Side-chain edits in a minibinder against a KOW domain-containing protein

A phenylalanine projecting from a helix marked the binding site on the target, a KOW domain-containing protein from Verrucomicrobiota. All structures and outcomes here were computed, with each verdict resting on a predicted interface rather than an experiment.

Target sequence: MPDEAANRSARKAHSGDDSGGRGDEHSPLQARAAFIQNWSWEFVVSFNRGACERGRSQHGHNQEPHQKVRDEWQETRHQTLTLLETLDFLFRCHRAAPFLFFNSNTFAEIARRLVDVLFADLPLARRHDAASLAAHYVAGVLDRDSMTGGIEALSEAADFRPGDRVRTLKGSRKGVVRRILTDGRIAWLPDGNKAELIALPESLLHER

Starting binder: MDIFMEIEKAVMSAKSLDEAPKAGIAVYNKHKKAGVSDDNLNSAAFAINFILRRYKEMLERRGLQ

Predicted structure:
Amino acid sequence: MPDEAANRSARKAHSGDDSGGRGDEHSPLQARAAFIQNWSWEFVVSFNRGACERGRSQHGHNQEPHQKVRDEWQETRHQTLTLLETLDFLFRCHRAAPFLFFNSNTFAEIARRLVDVLFADLPLARRHDAASLAAHYVAGVLDRDSMTGGIEALSEAADFRPGDRVRTLKGSRKGVVRRILTDGRIAWLPDGNKAELIALPESLLHER
Amino acid sequence: MDIFMEIEKAVMSAKSLDEAPKAGIAVYNKHKKAGVSDDNLNSAAFAINFILRRYKEMLERRGLQ
Repeated sequence: MPDEAANRSARKAHSGDDSGGRGDEHSPLQARAAFIQNWSWEFVVSFNRGACERGRSQHGHNQEPHQKVRDEWQETRHQTLTLLETLDFLFRCHRAAPFLFFNSNTFAEIARRLVDVLFADLPLARRHDAASLAAHYVAGVLDRDSMTGGIEALSEAADFRPGDRVRTLKGSRKGVVRRILTDGRIAWLPDGNKAELIALPESLLHER
Repeated sequence: MDIFMEIEKAVMSAKSLDEAPKAGIAVYNKHKKAGVSDDNLNSAAFAINFILRRYKEMLERRGLQ
């Protein structure tokens, strides 16, 4: 049925350990696939039209940028690229402004969905935050280094040990792991607290 | 109306979660018979899944399943 092709492509890229030399397994941003191959340009245009309808704006094209982005899209979507190269391409598409309105809502949302699917095996909170970092970068409101560093931190394995320095996903609190409970939850002591808090492992990151 | 807009309207207008994918597939099959390119058919299949996520969010907002 229709729903398997997109998931299979994204999962193959995410499980890029079949492609990976040991040096590549540390960064999901180096996974390679044709990440946007299922987005025909006609689908991209329709997606923008839907955004314009929801935003009560007219749908339209900037003629020269539209033709350039369309041509690059049709060539690029079938190429095997790293995830990072794909996000950079989406960023450039957004900056080129092929549509009159809602260019960010178009290309940033494609980036969000792509990353959300790629990280489908991660806990929901981590997956949502990684997708948001990618979307904000493509929309031009988050710099590239902040996006890459954040996604790499969110993709780290959550195998905590007593004594590990940890932080919350947003970085608002930092502390140290005290114990791993028998059900897998983490007892940790935030800096300055006198009492431990209990967290799911997916809600914490290693503080480096 | 292009196949993608037609899929969106069909899926989002479905009366239930059981009907939503059927509505999208019906549009897909109509355009397949009409000779739409394989590339756009593959993209349309992908689009059904993308739009079904939005349908589920709509049901959750209404308190339906």

That residue, target Phe43, formed an aromatic patch with Trp39 and Phe47, bordered by charged residues including Arg49, Arg77, Arg113 and Asp116. The 65-residue binder met this surface mainly with helices 1 and 3. Each mutant was made from and compared with the reference, meaning the best design so far, initially the starting binder.

Mutant 1. With p.Asp39Glu + p.Ala45Thr + p.Ala47Trp, predicted binding was much weaker. In the reference's helix 3, Asp39 formed a salt bridge with target Arg77, Ala45 touched target Pro2, and Ala47 lay against target Phe43. Tryptophan may have been too bulky for an alanine's space, but the mutant could not be placed reliably and no edit was tested alone.

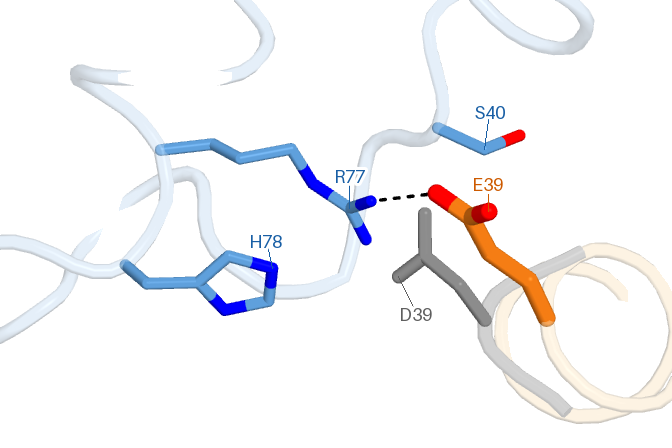
Close-up of p.Asp39Glu, with the old side chain gray, the new one orange, and target Ser40, Arg77 and His78 blue. The close-ups each come from a single predicted structure, whose polar contacts are dashed; only those that persist from model to model count as bonds in the text.

Mutant 2. The edit p.Phe4Tyr sent computed binding sharply down. Binder Phe4, in helix 1, had nestled against target Glu42, Phe43 and Ser46, whereas the mutant had no dependable pose. Tyrosine adds only a hydroxyl, so this spot probably lacked either the room or a hydrogen-bond partner for it.

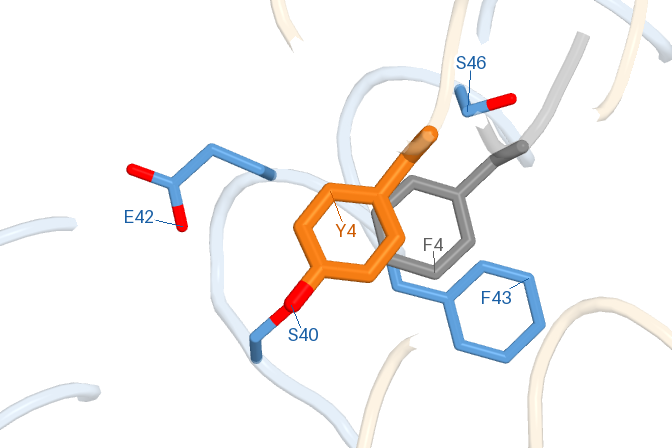
The p.Phe4Tyr edit beside target Glu42, Phe43 and Ser46.

Mutant 3. Under p.Phe4Leu + p.Phe46Leu + p.Phe50Tyr, the modelled interface deteriorated severely. Along with Phe4, the binder's helix 3 rings had covered the aromatic patch: Phe46 met target Asn38, Trp39 and Phe43, while Phe50 met target Trp39, Phe47 and Arg113. Shrinking two side chains and making another more polar plausibly spoiled that cover, though no trustworthy pose emerged to show how.

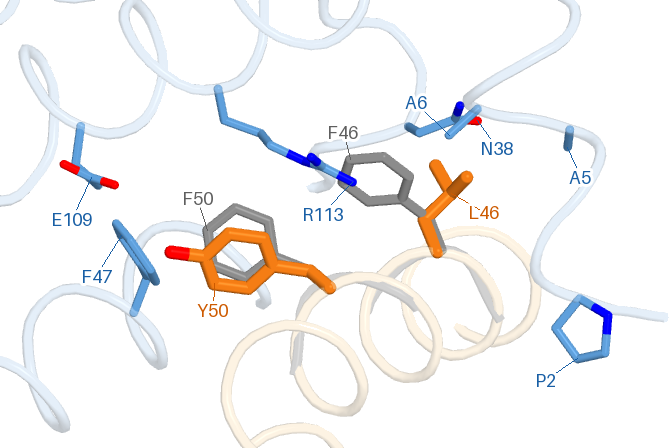
The p.Phe50Tyr and p.Phe46Leu edits, overlaid on the reference pose, with target Asn38, Phe47 and Arg113.

Mutant 4. For p.Asp2Ser, the predicted effect was strongly negative. Asp2, in the binder's opening loop, had made a salt bridge with target Arg49. Serine is shorter and uncharged, and the mutant's uncertain placement suggested that the charge pair helped anchor this end of the binder.

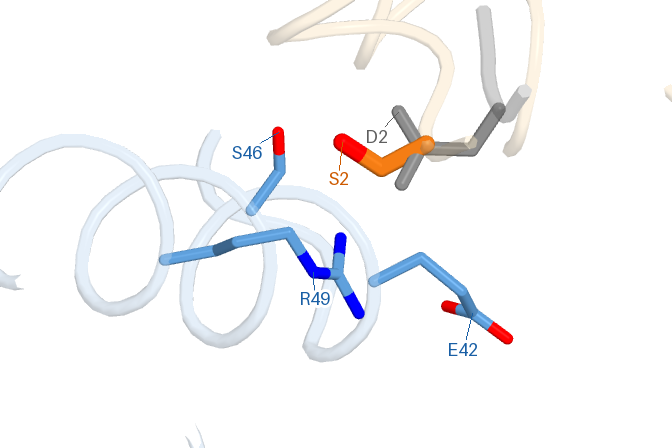
The p.Asp2Ser edit on the reference pose, with target Glu42, Ser46 and Arg49.

Mutant 5. Carrying p.Phe50Ile, the design was far less likely to bind, by the model. The binder's ring had reached target Trp39, Phe47 and Arg113, and no clear pose remained without it. Isoleucine is also hydrophobic but shorter, so it may have fallen short of the patch as this reference sat.

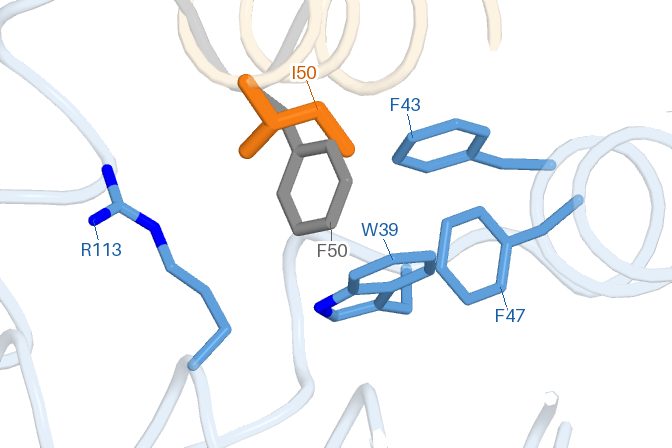
The p.Phe50Ile edit on the reference pose, facing target Trp39, Phe43, Phe47 and Arg113.

Mutant 6. After p.Phe4Asn + p.Ile25Ser + p.Asp39Glu, computed binding went down steeply. Binder Phe4 had rested on target Phe43 and binder Asp39 had paired with target Arg77, while Ile25, in helix 2, had no consistent target contact. The polar replacements could have cost packing at the interface or within the binder, but the unresolved pose left the cause open.

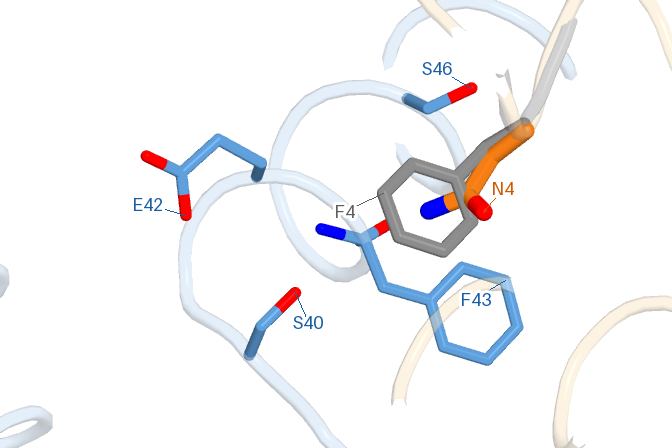
The p.Phe4Asn edit on the reference pose, near target Glu42, Phe43 and Ser46.

Mutant 7. The edit p.Ser43Asp made predicted binding far weaker. Binder Ser43, in helix 3, had hydrogen-bonded to the target's loop backbone at Asn38 and Ser40, and to the Ser40 side chain. Aspartate is larger, charged and normally unable to donate a hydrogen bond, which may explain why the mutant found no convincing position.

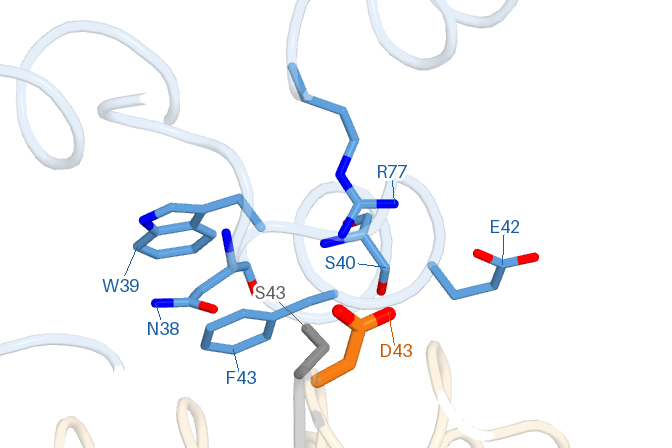
The p.Ser43Asp edit on the reference pose, with target Asn38, Trp39 and Ser40.

Mutant 8. With p.Arg53Leu + p.Glu57Asp + p.Arg61Glu, the modelled interface improved, and this mutant became the reference. In helix 3, Arg53 had paired with target Asp116 but sat near the like-charged Arg113; Leu53 instead lay against target Asp116, Ala120 and Arg127. Binder positions 57 and 61 had lacked steady partners. Now Asp57 touched target Leu124 and formed a salt bridge with Arg127, while Glu61 just grazed Leu124. The pose shifted, bringing binder Ser43 onto target Phe43 and binder Glu60 onto Leu124. Binder Met5 lost its backbone hydrogen bond to target Ser46, and target Arg54 parted from both its salt-bridge partner, binder Glu8, and the binder's own Arg54. Shedding positive charge probably suited this arginine-rich surface, although no single edit could be credited.

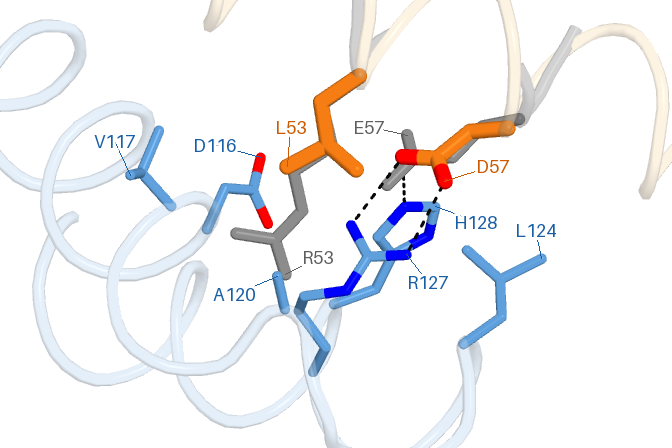
The p.Arg53Leu and p.Glu57Asp edits, with the old binder laid onto the new pose, beside target Asp116, Leu124 and Arg127.

Mutant 9. The combination p.Asp39Tyr + p.Phe50Lys + p.Asp57Ser had a large negative predicted effect. It removed the binder acids that had paired with target Arg77 and Arg127, and put a positive charge where Phe50 had met target Trp39, Phe47 and Arg113. Any of these changes might account for the lack of a credible pose.

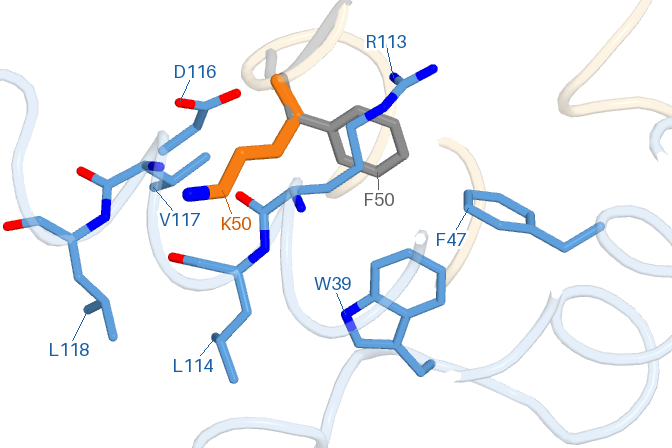
The p.Phe50Lys edit on the reference pose, among target Trp39, Phe47 and Arg113.

Mutant 10. When p.Phe50Ile was made in the current reference, predicted binding was stronger, and the edit was carried forward. Binder Ile50 kept the contacts with target Trp39 and Arg113 but exchanged Phe47 for Phe43, while binder Asp2 lost a hydrogen bond to target Ser46. The same edit had been very costly in mutant 5, so its value depended on the edits from mutant 8. Their shifted pose may have let a shorter, branched side chain fit the patch.

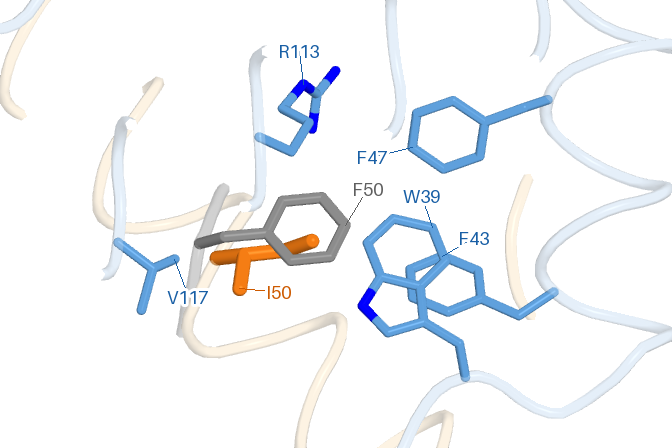
The p.Phe50Ile edit with target Trp39, Phe43, Phe47 and Arg113.

Mutant 11. With p.Glu8Phe + p.Phe46Tyr + p.Arg54Lys, the design was much less likely to bind, by the model. In the updated reference, Glu8 of helix 1 paired with target Arg113, Arg54 of helix 3 paired with target Asp116, and Phe46 covered target Asn38, Trp39 and Phe43. Losing a salt bridge or burying a hydroxyl could each have hurt, but the mutant's pose was too uncertain to tell.

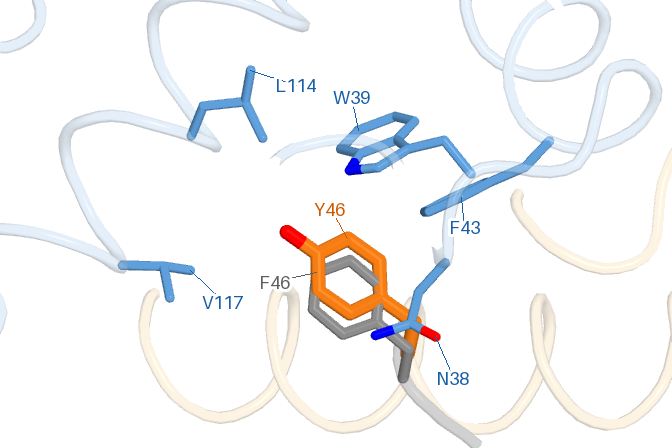
The p.Phe46Tyr edit on the reference pose, beside target Asn38, Trp39 and Phe43.

Mutant 12. Following p.Leu53Lys + p.Arg54Tyr + p.Asp57Glu, the modelled interface deteriorated greatly. Binder Leu53 had pressed against target Asp116 and Val117, whereas Lys53 only brushed Arg113 and Val117. Binder Tyr54 lay on target Phe47 and Arg113, without the former salt bridge to Asp116. Binder Glu57 kept none of Asp57's contacts with target Leu124, Arg127 and His128, and the links from binder Glu8 to Arg113 and Glu60 to Leu124 also vanished. Together, the edits appeared to loosen the far end of helix 3.

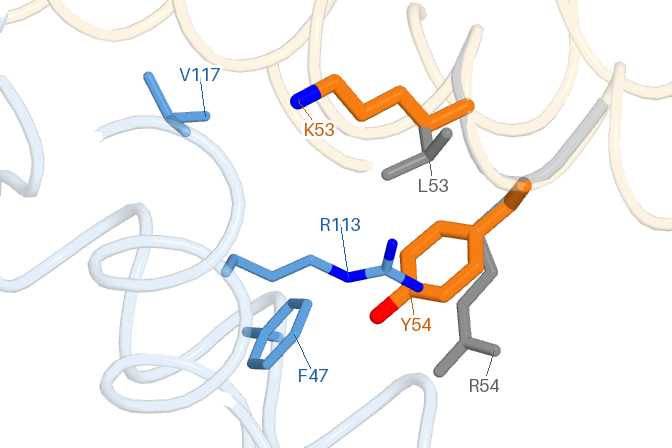
The p.Arg54Tyr and p.Leu53Lys edits, with the old binder laid onto the new pose, near target Phe47, Arg113 and Val117.

Mutant 13. For p.Asp2Leu, computed binding went far down. Leucine could not replace binder Asp2's salt bridge with target Arg49, and no reliable pose was found. Since polar serine had also fared badly here, the negative charge was probably what mattered.

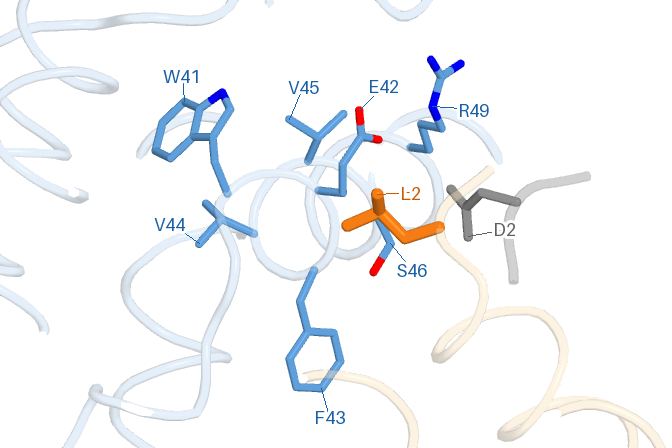
The p.Asp2Leu edit on the reference pose, with target Glu42, Ser46 and Arg49.

Mutant 14. The predicted effect of p.Phe4Tyr + p.Met5Asp + p.Arg54Glu was heavily negative. Binder Phe4 had leaned on target Phe43, binder Met5 had lain along target Arg49, and binder Arg54 had paired with target Asp116. Glutamate might repel Asp116, but the mutant's placement was doubtful, and the tyrosine edit alone had already been costly in the starting binder.

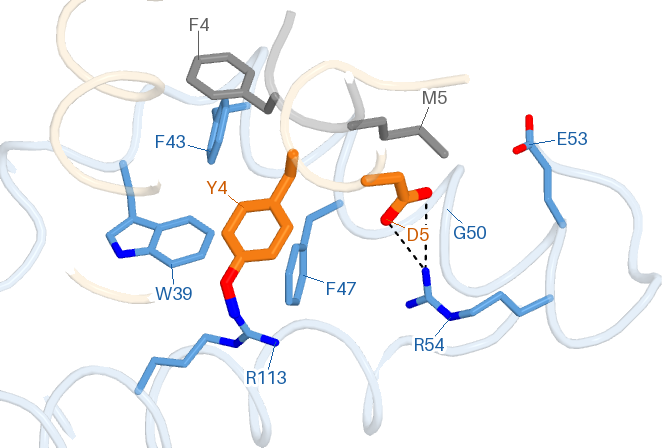
The p.Phe4Tyr and p.Met5Asp edits with target Phe43, Phe47, Glu53 and Arg54.

Mutant 15. Made alone in the current reference, p.Phe4Tyr left predicted binding much weaker. Binder Tyr4 touched target Phe43 and Phe47, giving up Glu42 and Ser46. Binder Ile3 gained contact with Phe43 as binder Phe46 and Ile50 lost it, and Met5 left target Arg49. As in mutant 2, the hydroxyl seemed not to fit the original niche.

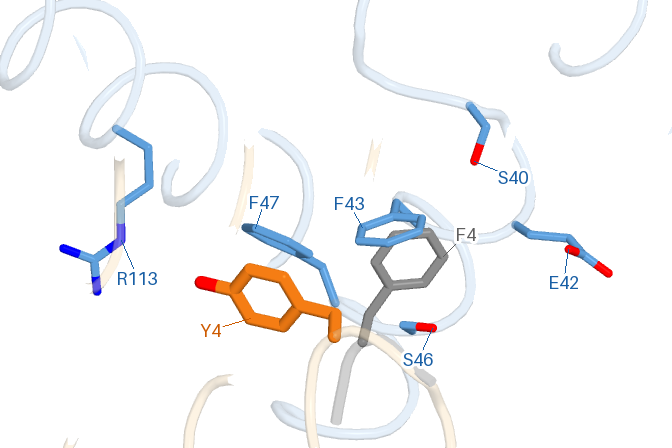
The p.Phe4Tyr edit among target Glu42, Phe43, Ser46 and Phe47.

Mutant 16. With p.Glu8Arg + p.Ala47Val + p.Asp57Thr, computed binding dropped a long way. Binder Glu8 had paired with target Arg113, Ala47 had sat against target Phe43, and Asp57 had made a salt bridge to target Arg127 and a hydrogen bond to His128. Charge reversal, added bulk and a lost acid were all plausible causes, with no settled pose to distinguish them.

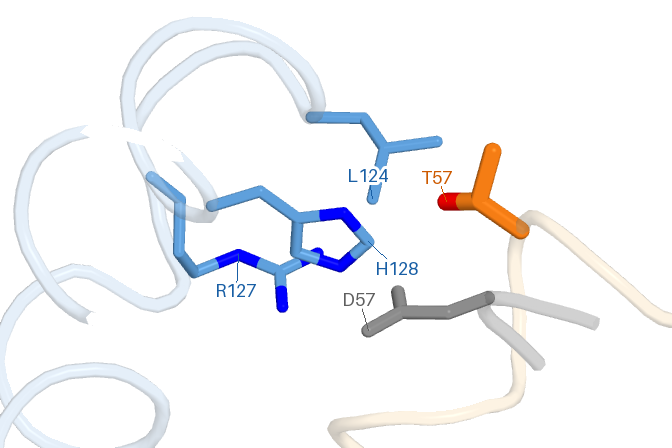
The p.Asp57Thr edit on the reference pose, beside target Leu124, Arg127 and His128.

The best design overall was mutant 10, carrying p.Phe50Ile + p.Arg53Leu + p.Glu57Asp + p.Arg61Glu. Its interface was modelled with confidence, and its predicted binding was far stronger than the starting binder's.

Final binder: MDIFMEIEKAVMSAKSLDEAPKAGIAVYNKHKKAGVSDDNLNSAAFAINIILLRYKDMLEERGLQ

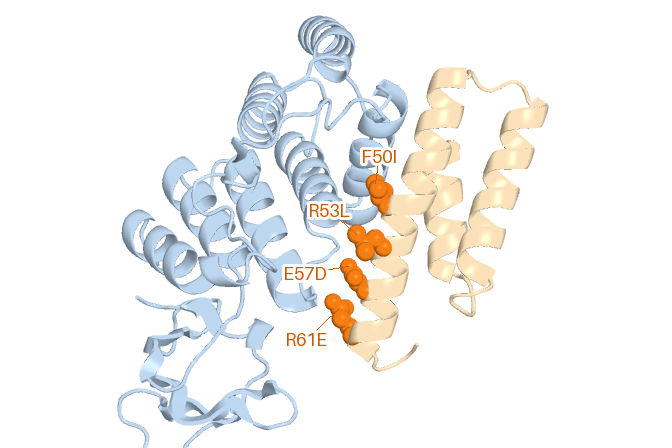
The whole final complex, with the target pale blue, the binder pale orange, and side chains that differ from the start as orange spheres.

Against this target, the predictions favored a hydrophobic core of binder Phe4, Phe46, Ala47 and Ile50 around target Phe43, with isoleucine preferred only alongside Leu53, Asp57 and Glu61. Beside the core, they favored a small hydrogen-bond donor, binder Ser43, against the target loop, and an acid at binder position 2 facing target Arg49. The best model also paired binder Glu8, Asp39 and Asp57 with target Arg113, Arg77 and Arg127, respectively, and set binder Leu53 and Arg54 against target Asp116, though these positions were only edited in combinations. The clearest things to avoid in the binder were tyrosine at position 4, aspartate at 43 and loss of the charge at 2. More tentatively, the predictions disfavored extra bulk at 47 and new positive charges near target Arg113.